# Designing a minibinder against a Sphingobium DUF1905 protein

A tryptophan on a loop marks this site on a DUF1905 domain-containing protein from Sphingobium, with more aromatic residues on nearby strands. The binder is a helical protein of 86 residues. Nothing here is measured in the lab: structures and outcomes alike come from computation.

Target: MPHEAERLRFTFEAEVISWRGPAPYVFIAVPLHDAQALREAGRAVSYGWGMIPAKVTIADVTFETSLFPRDGSYYLPLRDKVRAQLDISVGDRVSVTLEVPAASPRAG

Starting binder: SLKKLIEVFKIQLEVLKEKFKDSPKLKNVIEEVLNLDITTYKELKDSAFYIMAAAQNESEEAFKEAMKIMKELEKKYGVDMGPLFQ

Co-folded model of the target and the binder:
């Protein structure tokens, strides 16, 4: 069993979206109903501007990224390599498992 | 003030751009942000997220360097993350 809130998992479905702007950066928005729990789980590991580190699994591909606070929730960036590996595009719906890591014993 | 925060942010981005000048995708994103007319906290936060995403896409080193900038700005200039977190 996890010891207190050292680790938290979120599972949700969401649409792959593009961020406004000239560059083709691609994200998933964490559903608003998960936002507060995610913020609380990430509080001990949060860093610059409220970003939260996360381990993400989509369709058996697991990768690490940072969650970006935006619009009352978090945006999950989908790096070029990850999108190519998953063969996913803007408009696709995906099932996401998101894991916030335990706090580092020697947080810097 | 917001204006000073934006000025320092862009100065730090120039340093980051030079350090990662051999990383064309990251360099292009930095240049794009440097050319934006940033006037609000929302625009500043969106620009910072854009830089962080590009840096993470590039490498762990780039991400760590970009994060140093964000942490310094937050600490020295009291960046308020806004309603999302408080």
């Amino acid at each position: 069993m996890p010891h207190e809130a050292e680790r938290l998992r979120f599972t949700f479905e969401a649409e792959v979206i593009s961020w406004r702007g000239p560059a083709p950066y691609v994200f998933i928005a964490v559903p608003l109903h998960d936002a507060q729990a995610l913020r609380e789980a990430g509080r001990a590991v949060s860093y610059g501007w409220g970003m939260i580190p996360a381990k993400v699994t989509i369709a058996d591909v697991t990768f690490e990224t940072s969650l970006f606070p935006r619009d009352g929730s978090y945006y999950l960036p989908l790096r070029d390599k990850v999108r190519a590996q998953l063969d996913i595009s803007v408009g696709d719906r995906v099932s996401v498992t998101l894991e916030v890591p335990a706090a580092s014993p020697r947080a810097g | 003030s917001l204006k000073k925060l934006i000025e320092v942010f862009k100065i730090q981005l120039e340093v980051l751009k030079e350090k990662f000048k051999d990383s064309p995708k990251l360099k292009n994103v930095i240049e794009e942000v440097l050319n934006l007319d940033i006037t609000t906290y929302k625009e500043l936060k969106d620009s910072a997220f854009y830089i962080m995403a590009a840096a993470q896409n590039e490498s762990e080193e780039a991400f760590k360097e970009a994060m140093k900038i964000m942490k310094e700005l937050e600490k020295k200039y009291g960046v308020d993350m806004g309603p999302l977190f408080q």

Each variant is built on, and compared with, the best design so far, called the current lead. Mutations always refer to the binder.

## The tryptophan loop

The predicted affinity of the Gly82Ser variant comes out far ahead of the starting design. The loop glycine has no steady contact, and serine only grazes target Gly48 and Trp49. The pose shifts, however, and binder Phe49 gains target Phe27 and Tyr75. Serine may act indirectly, by restricting a flexible loop. This variant becomes the current lead.

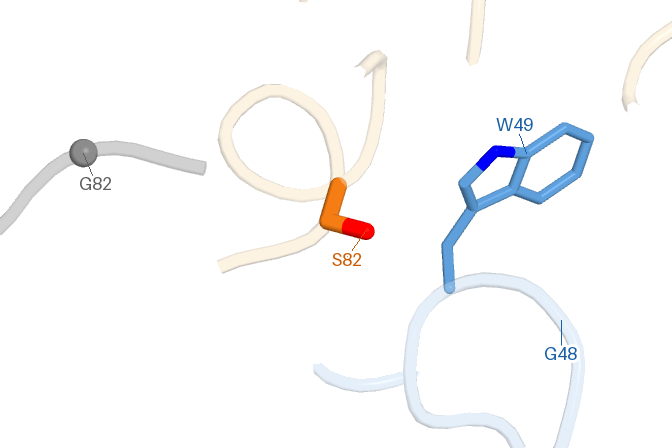
Gly82Ser near target Gly48 and Trp49, with the old binder laid onto the new pose (old side chain gray, new orange, target residues blue). Dashes in these pictures mark polar contacts in a single prediction; the description keeps to bonds found in a majority of the models.

## Helix 3 and the aromatic patch

Lys45Gly + Phe49Gln + Gln56Glu + Lys71Pro is predicted to disfavor binding. Gln49 hydrogen-bonds to target Pro69 and Arg70 but gives up packing on Phe27, Phe68 and Tyr75. Glu56 gains a salt bridge to target Arg79, while Pro71 leaves the tryptophan loop. Lost aromatic packing may outweigh the polar gains, and glycine and proline also tend to weaken helices.

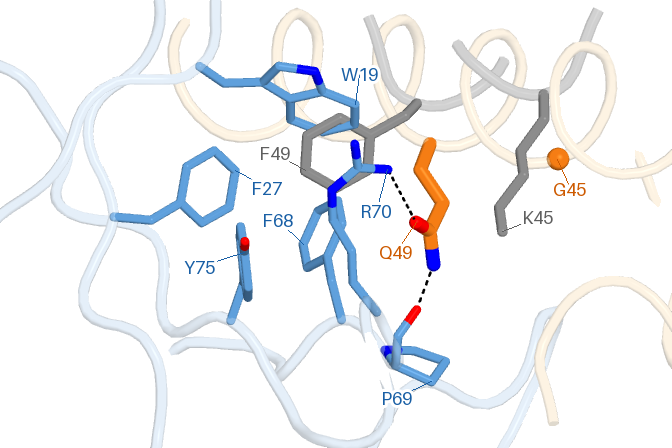
Phe49Gln and Lys45Gly with target Trp19, Phe27, Phe68, Pro69, Arg70 and Tyr75.

Ala53Ser against the current lead is roughly a tie in predicted binding. Both small side chains rest on target Tyr25, so there seems to be room for a hydroxyl. The lead is unchanged.

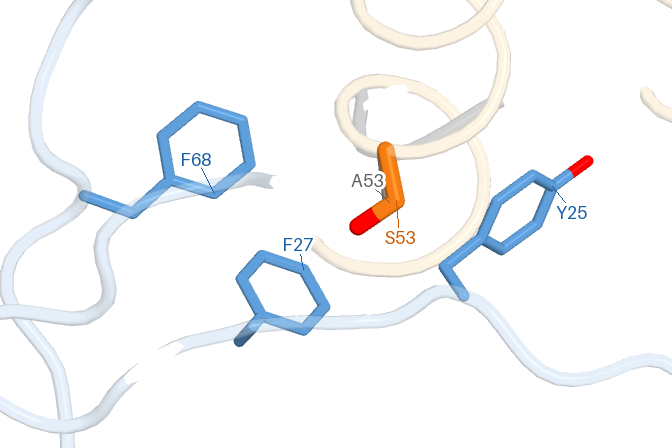
Ala53Ser with target Tyr25, Phe27 and Phe68.

Phe49Tyr + Asn57His gives a much looser predicted binder. The pose shifts, and Tyr49 lies against target Trp49, Phe68 and Pro69, away from Trp19, Phe27 and Tyr75. His57 loses the asparagine's hydrogen bonds to target Asp80. Either change could be responsible.

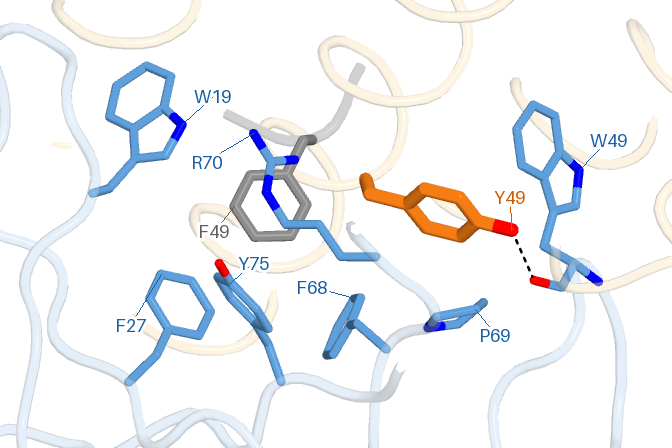
Phe49Tyr with target Trp19, Phe27, Trp49, Phe68 and Tyr75.

The binder with Ala54Leu should bind far less avidly than the current lead. Leucine still touches target Tyr25, but the pose moves and binder Phe49 loses target Phe27, Arg70 and Tyr75. The larger side chain probably pushes helix 3 out of place.

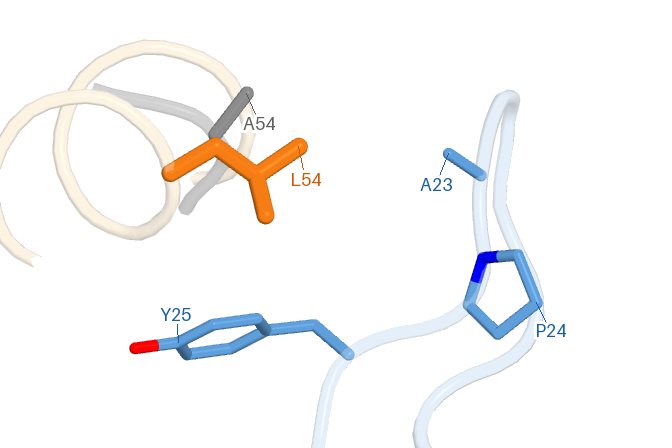
Ala54Leu with target Ala23, Pro24 and Tyr25.

## The strand around target Thr65

The computed affinity of Glu60Leu + Met81Phe comes out ahead. Glu60 only skims the target, whereas leucine packs on target Glu64 and Thr65 and removes a negative charge from their vicinity. Phe81 keeps the methionine's contact with target Trp49, now through an aromatic ring. Their contributions cannot be separated, and both pass into the new lead.

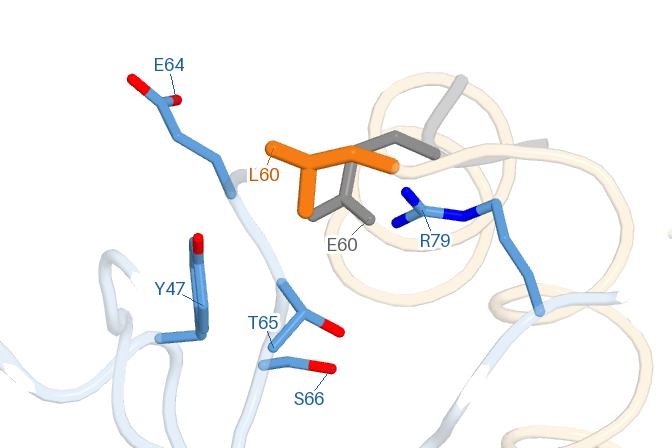
Glu60Leu with target Glu64, Thr65, Ser66 and Arg79.

Gln56His strongly disfavors binding in the prediction. Histidine keeps the packing on target Phe68 and Pro77 but loses the hydrogen bond to Thr65. Further along, binder Asp46 loses its salt bridge to target Arg70, and binder Phe49 loses target Phe27 and Phe68. In this setting the rigid ring seems to unsettle the helix.

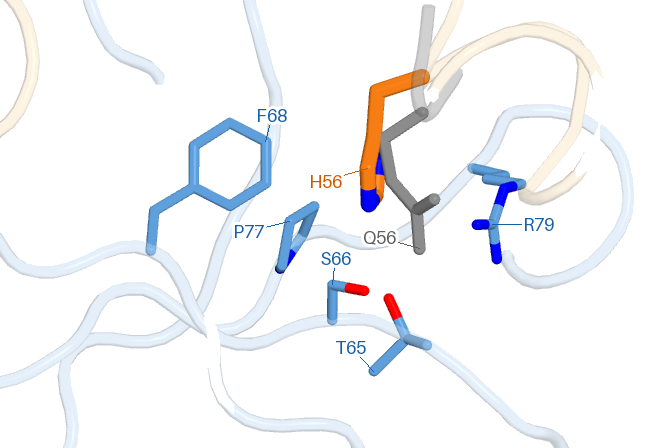
Gln56His with target Thr65, Phe68, Pro77 and Arg79.

## The length of helix 3 and its neighbors

Phe49Leu + Tyr50Glu + Lys71Arg + Phe85Trp against the current lead leaves a large predicted advantage to the lead. Leu49 keeps only target Trp19 of the phenylalanine's partners, and Glu50 gives up target Trp19 and Arg20. Arg71 stays on the tryptophan loop, while Trp85 leaves it for target Phe68, Pro69 and Arg70. Removing two rings from the aromatic patch is a likely cost.

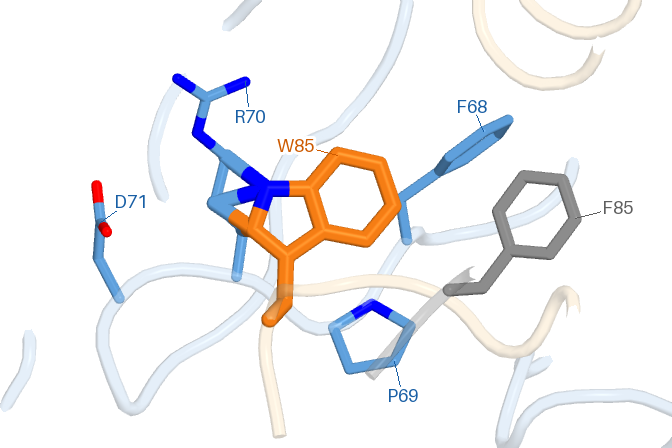
Phe85Trp with target Phe68, Pro69, Arg70 and Asp71, with the old binder laid onto the new pose.

Val29Trp + Ala53Leu + Asn57Gln + Met67Phe yields a far looser binder in the model. Trp29 packs on target Tyr25, and Leu53 reaches target Trp19, Phe27, Phe68 and Pro77. Yet Gln57 loses the hydrogen bond to the target Asp80 backbone, and Phe67 loses target Met51. The added bulk may displace better-fitting contacts.

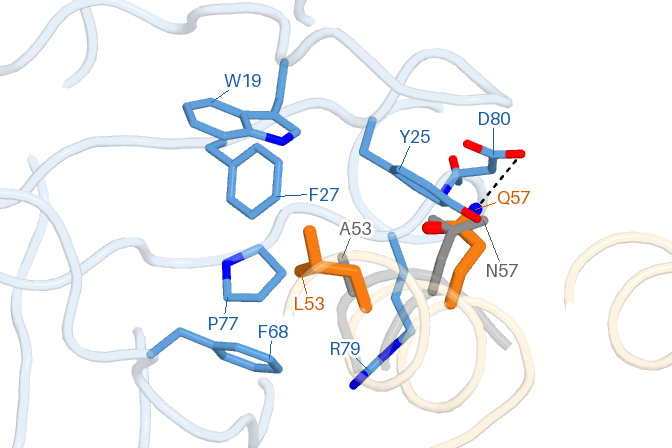
Asn57Gln and Ala53Leu with target Trp19, Tyr25, Phe27, Phe68 and Asp80.

The binder with Ala53Ser + Gln56His + Leu60Phe + Ser82Gly should bind less avidly. Ser53 stays on target Tyr25, and this time His56 hydrogen-bonds to target Thr65. Phe60 loses target Glu64, and Gly82 loosens the contact with target Trp49. Undoing the earlier glycine-to-serine change plausibly contributes.

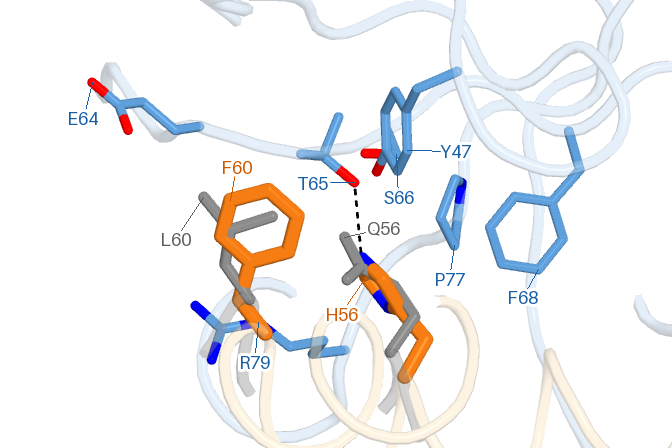
Gln56His and Leu60Phe with target Glu64, Thr65, Phe68, Pro77 and Arg79.

The predicted affinity of Asn57Val falls far behind. Valine still packs on target Tyr25, but it cannot replace the amide's hydrogen bonds to the side chain and backbone of target Asp80. The salt bridge to target Arg70 also disappears, suggesting that Asn57 helps position the whole helix.

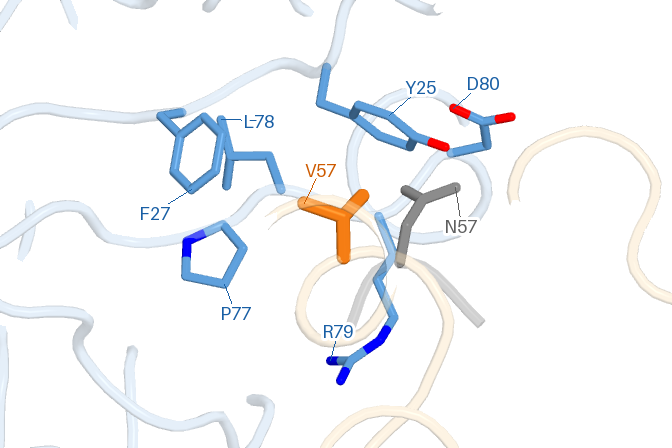
Asn57Val with target Tyr25, Arg79 and Asp80.

Tyr41Glu + Gln56His is predicted to disfavor binding heavily. Position 41 has no lasting target contact before or after. As with Gln56His alone, the hydrogen bond to target Thr65, the salt bridge to Arg70 and the packing on Phe27 are lost, which points to the histidine.

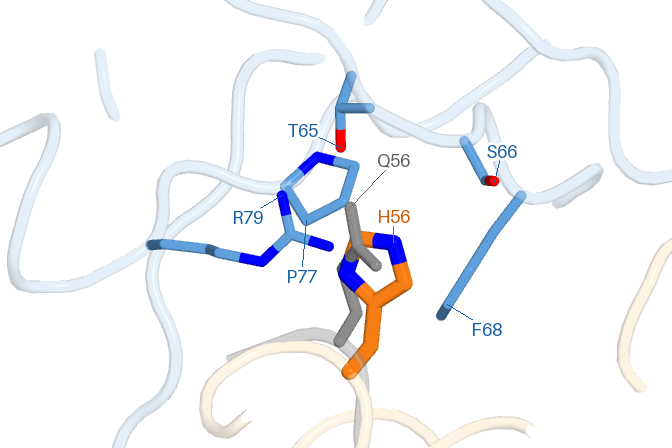
Gln56His with target Thr65, Ser66, Phe68 and Pro77.

Asp46Ser + Phe49Val against the current lead gives the lead a wide advantage in computed binding. Serine cannot form the salt bridge to target Arg70, and valine leaves the aromatic patch to touch only target Pro22. Both shorter side chains probably leave this end of the helix poorly held.

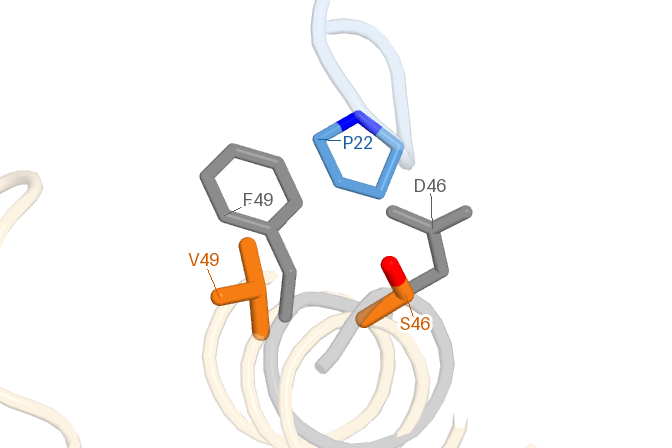
Phe49Val and Asp46Ser with target Pro22, with the old binder laid onto the new pose.

## Where helices 3 and 4 meet the target

Tyr50Arg + Leu60Lys + Met70Leu + Glu74Ala makes a much looser predicted binder. Arg50 keeps target Trp19 but loses Arg20, perhaps through like-charge repulsion, and Lys60 leaves the strand. Leu70 stays on target Trp49, while Ala74 forfeits both packing and a hydrogen bond to it. The losses are too scattered to single one out.

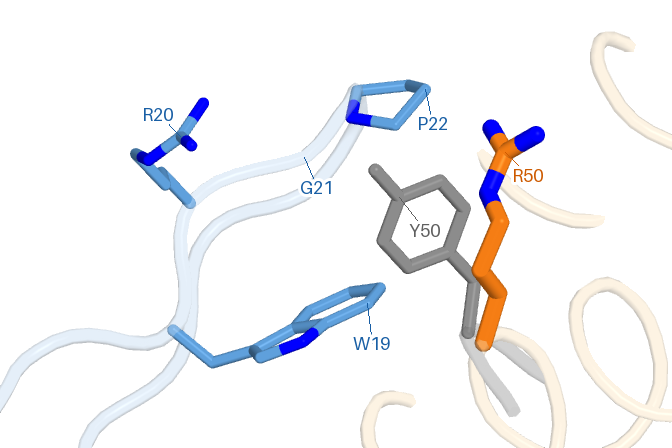
Tyr50Arg with target Trp19, Arg20, Gly21 and Pro22.

The binder with Leu36Glu + Ala48Leu + Ala53Ser + Gln56His should bind more avidly than the current lead. Glu36 makes no steady target contact, Leu48 brushes target Trp49, and Ser53 remains on target Tyr25. His56 hydrogen-bonds to target Thr65 while packing on Phe68, Pro77 and Arg79. The histidine makes that bond in both variants containing Ser53 and in neither without it, so its fit may depend on that neighbor. No mutation can be credited alone, and all four are carried forward.

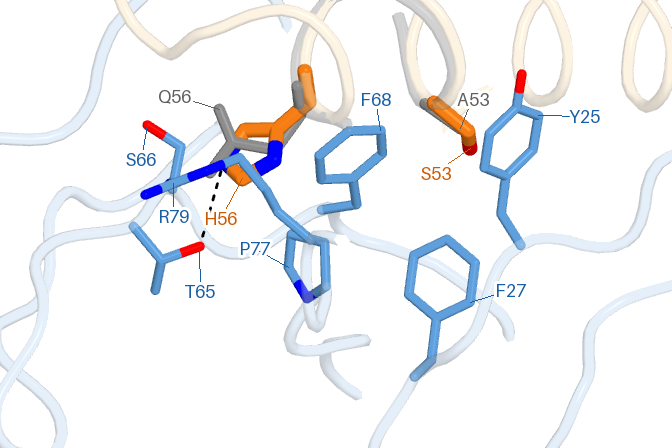
Gln56His and Ala53Ser with target Tyr25, Thr65, Phe68, Pro77 and Arg79.

The modelled affinity of Leu60His + Phe81Tyr comes out behind. Leu60 now only skims the strand, whereas histidine packs there and hydrogen-bonds to target Thr65 and Ser66. Tyr81 stays on target Trp49. However, binder His56, Glu74 and Phe85 lose packing on target Phe68, Trp49 and Met51, respectively, which may outweigh the new bonds.

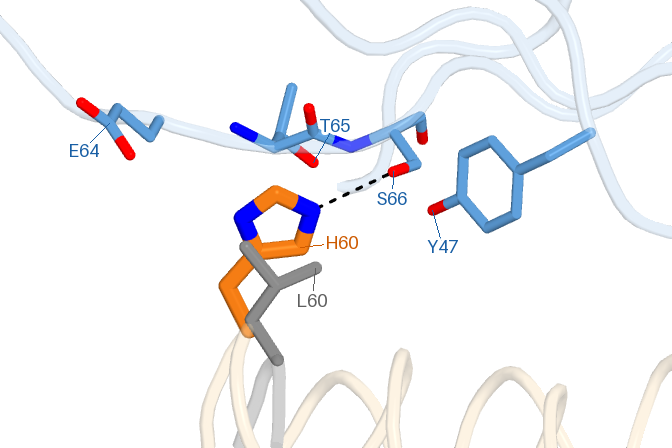
Leu60His with target Tyr47, Glu64, Thr65 and Ser66.

Met52Lys strongly disfavors predicted binding. Methionine packs on target Trp49 and Phe68. Lysine trades Trp49 for Met51, and binder Met67 loses target Tyr47 and Met51. A charged amine is probably costly in such nonpolar surroundings.

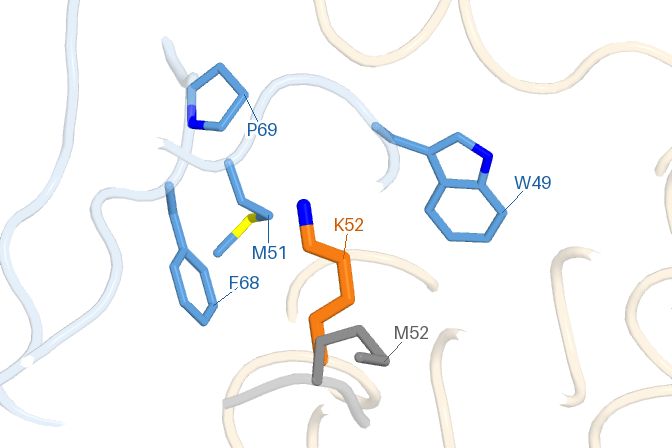
Met52Lys with target Trp49, Met51, Phe68 and Pro69.

## The whole interface

The best design combines Leu36Glu + Ala48Leu + Ala53Ser + Gln56His + Glu60Leu + Met81Phe + Gly82Ser. It is predicted to bind far better than the start, with a confidently modelled interface.

Final binder: SLKKLIEVFKIQLEVLKEKFKDSPKLKNVIEEVLNEDITTYKELKDSLFYIMSAAHNESLEAFKEAMKIMKELEKKYGVDFSPLFQ

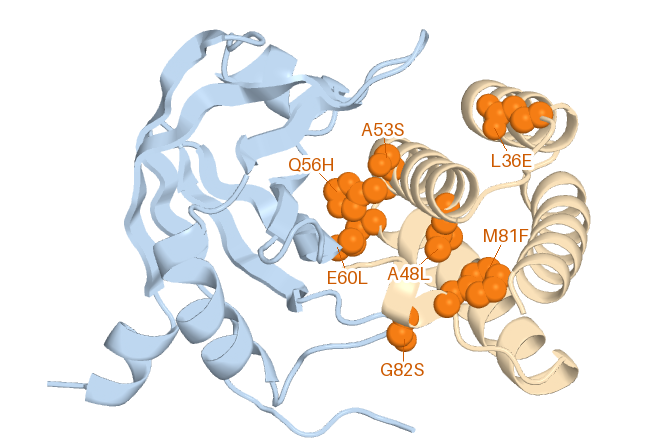
The final complex, with the target pale blue, the binder pale orange and side chains that differ from the start as orange spheres.

The predictions favor a helix laid closely across the target's aromatic patch. Binder Phe49 sits among target Trp19, Phe27, Phe68 and Tyr75, with binder Tyr50 alongside and nonpolar Met52 bridging to target Trp49. Binder positions 53 and 54 seem best kept small against target Tyr25. Polar contacts hold both ends: binder Asp46 pairs with target Arg70, and binder Asn57 with target Asp80. Position 56 favors a side chain that hydrogen-bonds to target Thr65, whether glutamine or, in a suitable setting, histidine.

Around the target's tryptophan loop, the favored design supplies nonpolar packing from binder Phe63, Met67, Met70, Phe81 and Phe85, a hydrogen bond from Glu74, and serine rather than glycine at 82. The predictions argue against charge at binder position 52, bulk at 54 and loss of the asparagine at 57. Every variant replacing Phe49 also falls behind, although none tests that change alone.